Student: How does a binder grip a surface that mixes greasy side chains, exposed loop backbone and positive charges? That is the problem at this site on an LPS-assembly lipoprotein from Alsobacter.

The target is: MSSSESFSRAARAAMLLGALALPLGGCLRPMYGEAKLGGGSVEAGLKGIVIDEVQDRLGHYLVEELRFELNGSGQQAPPRYRLSMTATENVQATIVNTTTGRATAATILATVNFTLTEIASKREVFKGTAFASASYDRSPDRFAALRAARDAEIRIAKTLAEQLRTRIGAKLATGT

The starting nanobody is: EVQLVESGGGLVQAGGSLRLSCVASGINIEDDNMAWYRQPPGNERDWVATIWERRTFYADSVKGRFTVSRDNAKNTLYLQMNSLEPEDTATYYCWDGNNDIWGQGTLVTVSS

Backbone model:
Amino acid sequence: MSSSESFSRAARAAMLLGALALPLGGCLRPMYGEAKLGGGSVEAGLKGIVIDEVQDRLGHYLVEELRFELNGSGQQAPPRYRLSMTATENVQATIVNTTTGRATAATILATVNFTLTEIASKREVFKGTAFASASYDRSPDRFAALRAARDAEIRIAKTLAEQLRTRIGAKLATGT
Amino acid sequence: EVQLVESGGGLVQAGGSLRLSCVASGINIEDDNMAWYRQPPGNERDWVATIWERRTFYADSVKGRFTVSRDNAKNTLYLQMNSLEPEDTATYYCWDGNNDIWGQGTLVTVSS
């Protein structure tokens, strides 16, 4: 046991040096491309997404939130994918409280159609539709009502960005 | 035959500048995803810069010092390298991402 322990330390040191000096992993790993399949591979893929501008206000919020979700560090990565999106929103007024005769609420329903394209091949990798909604109170104070609507749109954008990051991440993990 | 041919490498002192060229033949690179990679001695090939359509992207280590550009009339990709450092010593490769074609590389050596 004790002489085996001393020998094990020397063998460990030799193996560590051998691992540094020899690309032994190369013979067992290179043909699989395994280095990119784990969380690192998905993270690298997400950082390589170039997001197209979306013209409306909700689109602007969405692009900002999604840029953070896909690459929060801001570290530049080689571009690999193009994400194109179209966003629409519908606003539905809710009923007036019949007891007080006051305060309506509104619900914003957003729909985003998106397409992920591989830049090099121009191949469509993934496309889909995402939905989110948020409600806000419509204050009689016009500025407060506007701020509440903008906050609801920002909450929608965060929800959509999380959905897109999750769905795109899952797609990259299972094979693109 | 489709080829990418790099040129412009050489020996330069730290703080100097070089301009690399990558001439494409057999393909039109105007709208392609084109990139520069470099392989330092004894190391893996690292991404340097990309031009795609009219947008440019840079590795953090070269941002502000290197500029990638494309001359469509000459079907040529460029890498302007300024404020060179010894760590920039590498073989530089041109890559066409749309066709997955590499050039042969051009060696850049930056001396202290």

Tutor: It has to cover the greasy parts without stranding polar groups away from water. Every structure and binding effect here is computed, not measured. Numbering runs sequentially along each chain, not by an antibody scheme.

Initially, the binder's framework W47 lies along the target's loop from Q76 to P79, and N33 in CDR1 touches the target's I119. In CDR2, T50 rests on the target's P79, F57 on its V50 and P79, and W52 on its V50, R82 and I119, while E53 forms a salt bridge with that arginine. Each step modifies the reference, meaning the best design so far.

Student: What is the expected effect of W52D on binding?

Tutor: It is expected to diminish binding sharply. The tryptophan spans the target's V50, R82 and I119; with aspartate, no reliable pose emerges. A possible charge pair with R82 apparently cannot replace that broad ring.

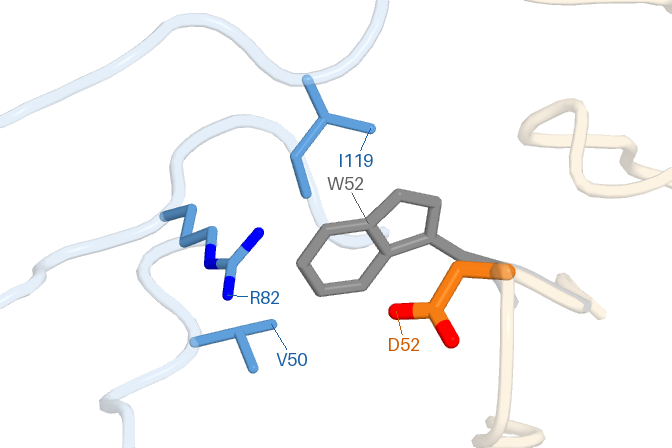
W52D overlaid on the reference pose by the target's V50, R82 and I119, with the old side chain gray, the new one orange and target residues blue. Throughout, dashed lines are the polar contacts of just the one model drawn; the text goes by what most predictions agree on, which may be fewer bonds.

Student: In what direction would F57L, Y58E and N98Q move binding?

Tutor: Steeply downward, in the prediction, and the placement becomes uncertain. Y58 and CDR3's N98 only graze the target, so I suspect losing F57's ring against its V50 and P79, but simultaneous swaps share the blame.

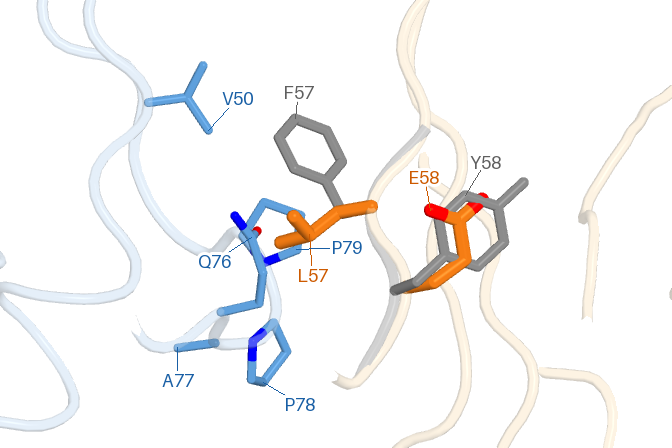
F57L and Y58E overlaid near the target's V50, Q76 and P79.

Student: Is T50F with G97P and N98R an upgrade?

Tutor: No, a predicted downgrade, with no dependable pose. Phenylalanine might crowd the target's P79, proline might distort CDR3, or arginine might repel the target's K122. We cannot separate these.

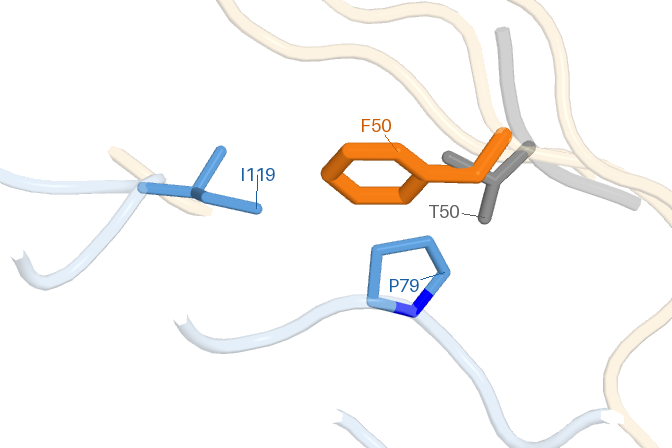
T50F beside the target's P79 and I119.

Student: Would a variant with W52I, E53W and F57L outcompete the reference?

Tutor: No, it is predicted to lose badly, and it finds no convincing position. Two packing rings and the acid paired with the target's R82 go together, so staying hydrophobic seems insufficient.

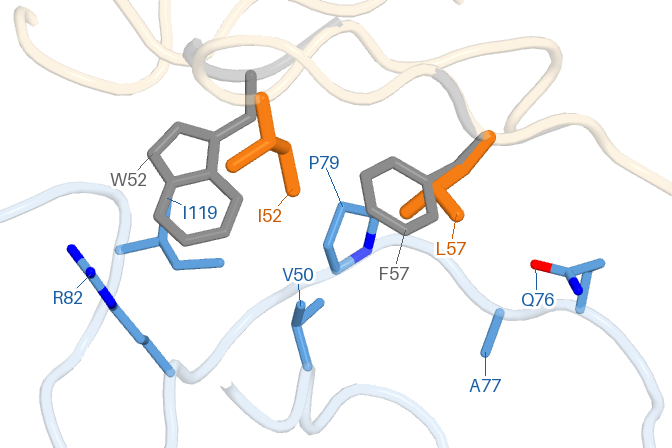
W52I and F57L overlaid near the target's V50, P79, R82 and I119.

Student: What would you anticipate from G97Y?

Tutor: A large predicted decline. This CDR3 glycine just brushes the target's A120, and tyrosine leaves the pose unresolved. Perhaps there is no room, or the loop needs glycine's flexibility.

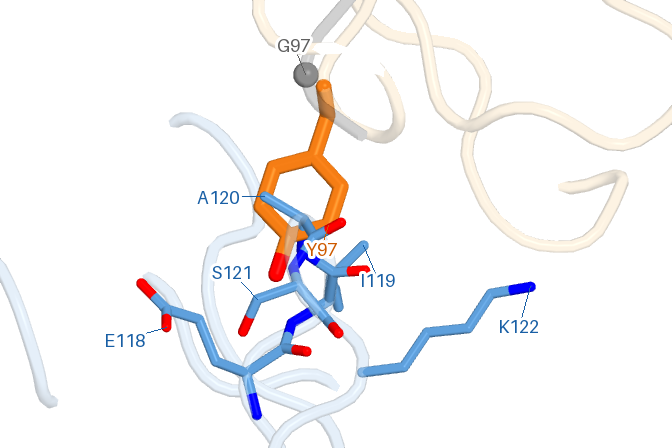
G97Y overlaid near the target's I119, A120 and S121.

Student: What should N33Y with N99R do?

Tutor: They are expected to enhance binding, and become the reference. Y33 keeps asparagine's contact with the target's I119, adds packing on P79 and hydrogen-bonds to that proline's backbone. The binder's D60 gains a hydrogen bond to the target's Q76 backbone, though W52 leaves the target's V50. Position 99 in CDR3 makes no lasting contact either way, so tyrosine is the likelier contributor, without being isolated.

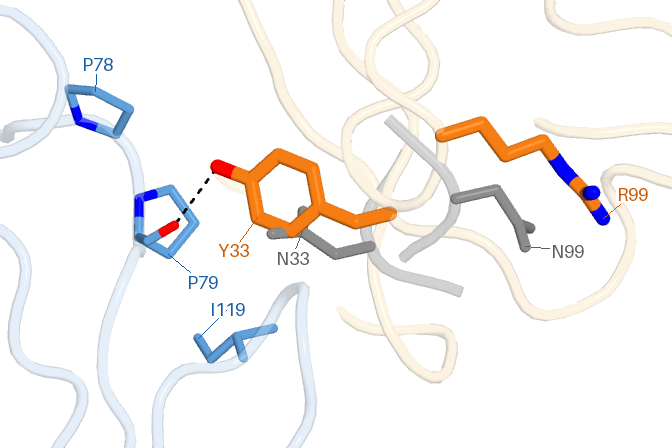
N33Y and N99R, with the target's P78, P79 and I119.

Student: Which way would F57A move binding?

Tutor: Far downward, by prediction. Alanine removes the ring covering the target's V50 and P79, and no trustworthy pose remains. That packing probably helps seat the binder.

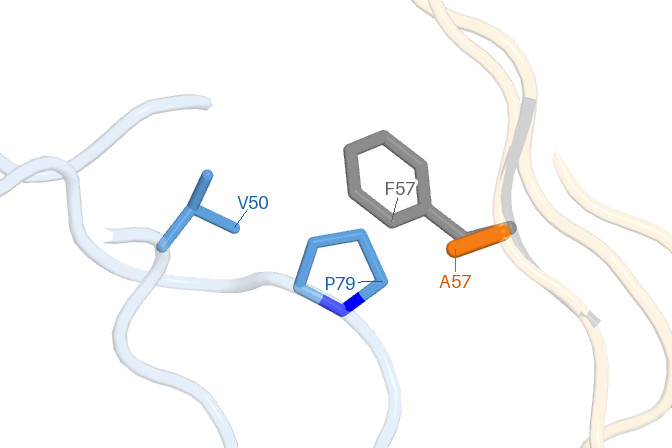
F57A overlaid by the target's V50 and P79.

Student: Do W52I and N98R make an upgrade?

Tutor: No, a modelled downgrade. The binder shifts, and I52 touches the target's P79 and I119 where tryptophan touched R82 and I119. R98 trades a hydrogen bond to the target's A120 backbone for a place near its positive K122, and D60 loses its hydrogen bond. Both reduced packing and repulsion could contribute.

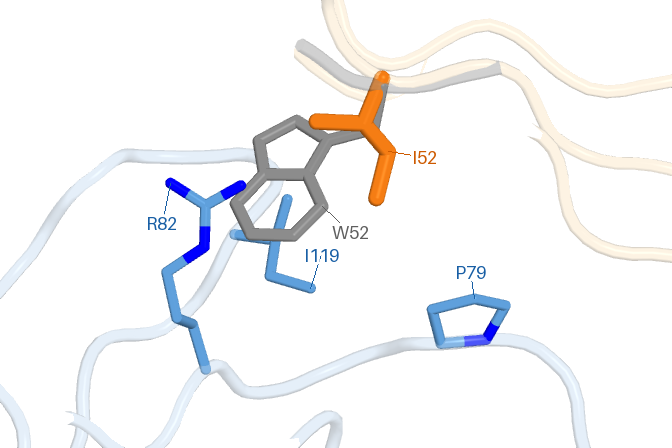
W52I in the new pose, with the target's P79, R82 and I119.

Student: Would Y33W outcompete the reference?

Tutor: No, it would plausibly lose by a wide margin, with no settled pose predicted. Tryptophan lacks tyrosine's hydroxyl and may be too bulky beside the target's P79 and I119.

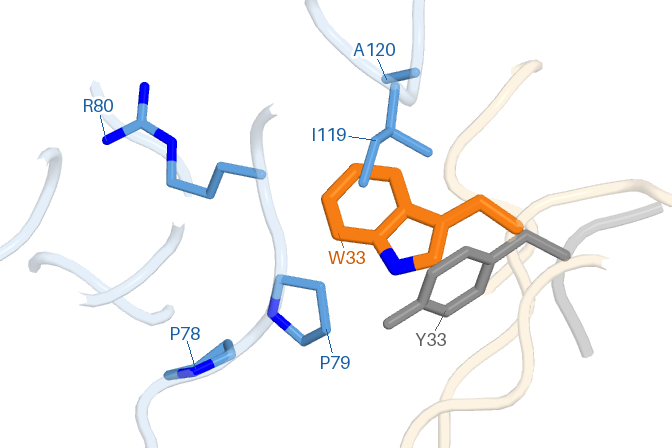
Y33W near the target's P79, I119 and A120.

Student: What do you anticipate from Y33V?

Tutor: A predicted improvement, so it carries forward. Valine gives up the hydrogen bond and packing at the target's P79, nestling against I119 and A120. As the binder shifts, W52 regains the target's V50, D60 packs against Q76, and N98 against A120. A compact nonpolar group seems to let the neighbors fit better, outweighing the lost bond.

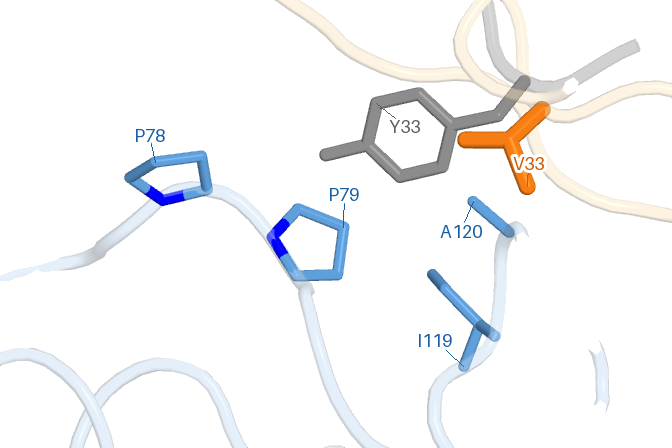
Y33V near the target's P79, I119 and A120.

Student: What is the expected effect of F57I?

Tutor: Much weaker predicted binding. Isoleucine hardly reaches the target's V50 and misses P79. The displaced binder picks up other contacts, including backbone hydrogen bonds involving D31 and W52, but W52 leaves the target's R82 and I119, and D60's bond breaks. The flat ring appears to keep the whole face aligned.

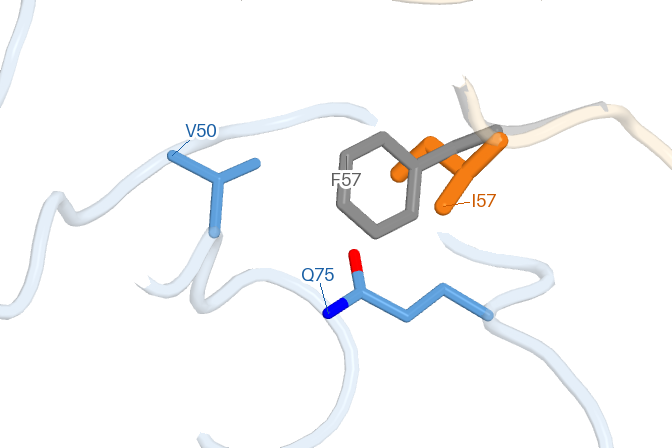
F57I in the new pose, with the target's V50 and Q75.

Student: In what direction would N98Y take binding?

Tutor: Upward, in the model, making a new reference. Asparagine packs against the target's A120 and bonds to its backbone; tyrosine instead lies against S121 in an adjusted pose. Those contacts alone don't explain the gain.

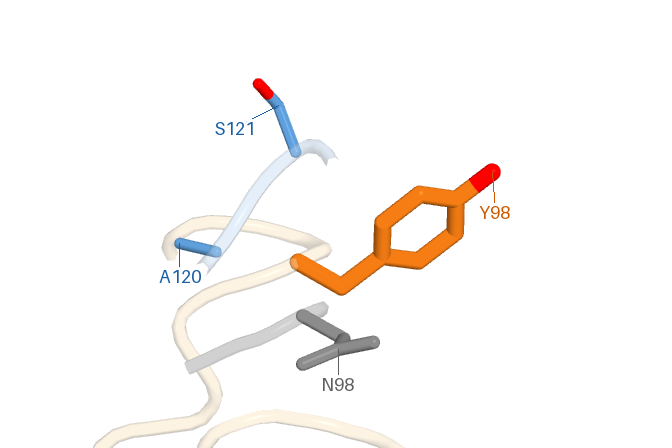
N98Y beside the target's A120 and S121.

Student: Is T50D an upgrade?

Tutor: No, a severe predicted downgrade, without a credible pose. Threonine sits against the target's P79, whose nonpolar ring would presumably offer a buried charge nothing in return for lost water.

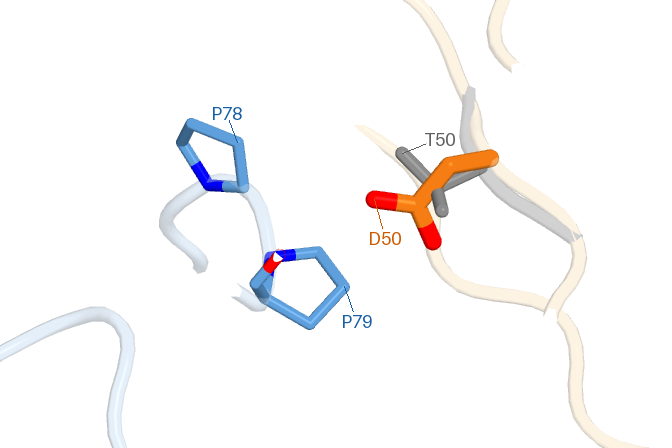
T50D overlaid by the target's P78 and P79.

Student: Would Y98D outcompete the reference?

Tutor: No, it is predicted to fall far behind. The ring against the target's S121 is gone and the placement turns doubtful. Having the target's K122 nearby apparently does not make an acid suitable here.

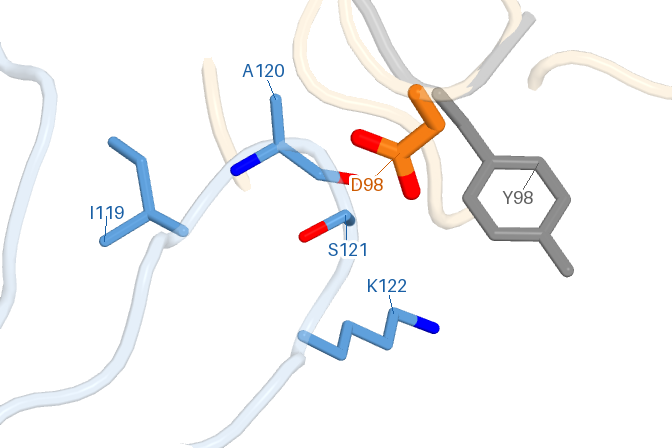
Y98D overlaid near the target's A120, S121 and K122.

Student: What would you anticipate from I29L?

Tutor: Essentially no predicted change, so the reference stays. The pose moves, but neither side chain at this CDR1 position keeps in touch with the target.

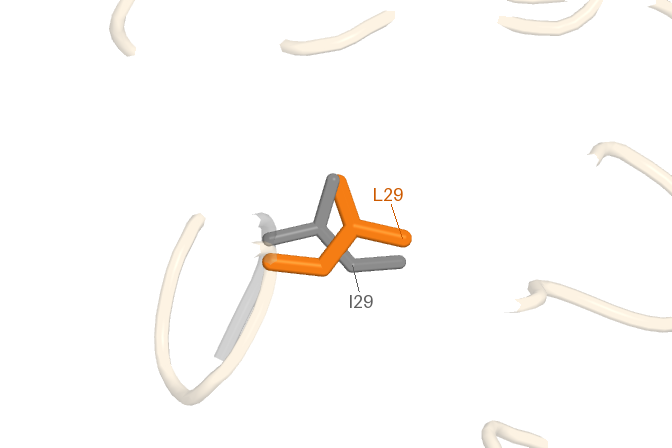
I29L in the new pose, with no target residue close enough to draw.

Student: What should I29L, E30D and T50S do together?

Tutor: They are expected to enhance binding, and all are kept. Positions 29 and 30 stay off the interface, and serine touches the target's P79 as threonine does. The gains come elsewhere as the binder resettles: D32 forms a salt bridge with the target's K122, Y98 packs on that lysine, and E53 recovers its bridge to the target's R82. Dropping a methyl may permit this fit, but S50 is not isolated.

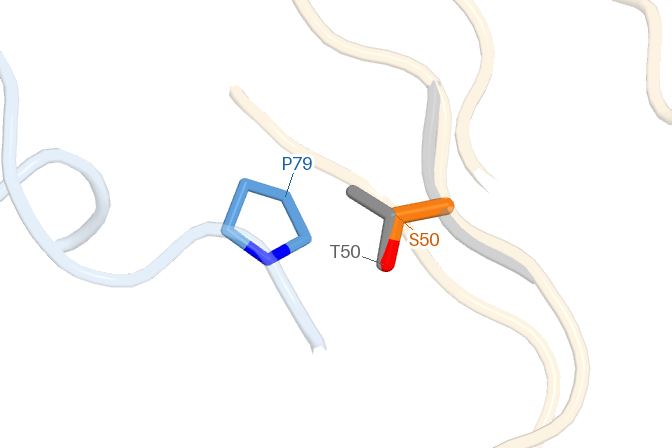
T50S in the new pose, beside the target's P79.

Student: Which way would D30E, S50T and Y98N move binding?

Tutor: Downward, as predicted. Position 30 stays clear and T50 still meets the target's P79. N98 returns to the target's A120, abandoning S121 and K122, and the shifted binder loses D32's salt bridge. That loss may matter, though no single swap can be blamed.

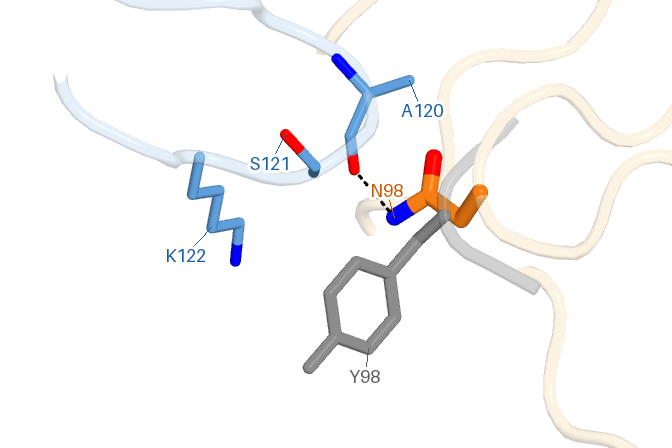
Y98N near the target's A120, S121 and K122.

Student: Is Y98A an upgrade?

Tutor: No, a predicted sideways move, so tyrosine stays. Alanine gives up packing on the target's S121 and K122 and only skims A120. The ring therefore looks dispensable here; its earlier advantage may have come partly from removing asparagine.

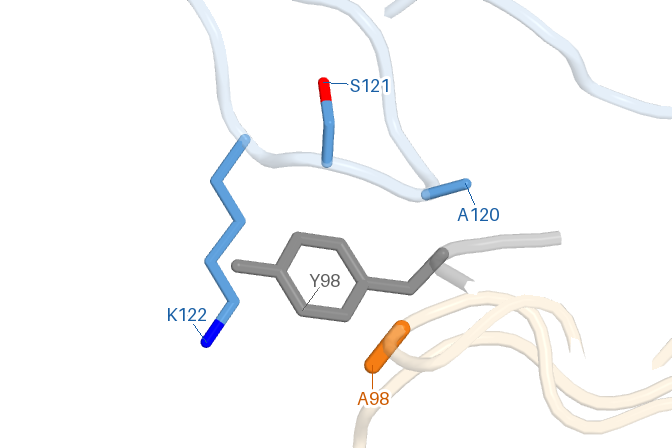
Y98A near the target's A120, S121 and K122.

Student: Which design comes out best overall?

Tutor: The one carrying I29L, E30D, N33V, T50S, N98Y and N99R. It has a confidently modelled interface and far better predicted binding than the start.

Its sequence is: EVQLVESGGGLVQAGGSLRLSCVASGINLDDDVMAWYRQPPGNERDWVASIWERRTFYADSVKGRFTVSRDNAKNTLYLQMNSLEPEDTATYYCWDGYRDIWGQGTLVTVSS

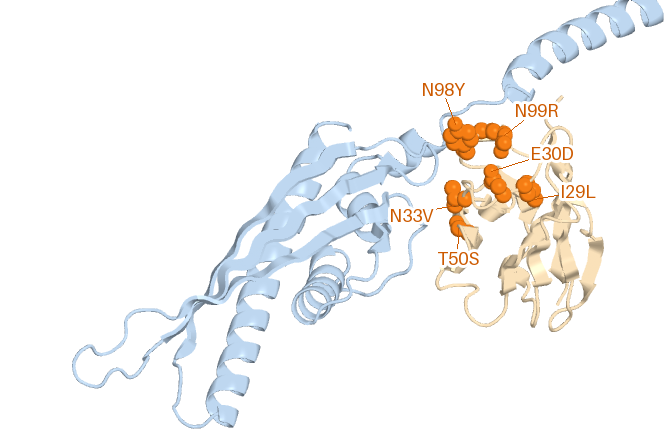
The final complex, with the target pale blue, the binder pale orange and side chains changed from the start as orange spheres.

Student: So what does this target want from a binder?

Tutor: The predictions favor an aromatic core, with W52 across the target's V50, R82 and I119, and F57 over its V50 and P79. They favor compact, uncharged neighbors: valine at 33 against the target's I119 and A120, and serine or threonine at 50 against P79. Position 98 accepts tyrosine or alanine.

The best model also has W47 and D60 on the target's Q76 loop, W95 on its A120, and acids D32 and E53 paired with its K122 and R82, though none of these is swapped alone.

The predictions argue against replacing the rings at 52 and 57, putting tryptophan at 33 or tyrosine at 97, and placing aspartate at 50, 52 or 98.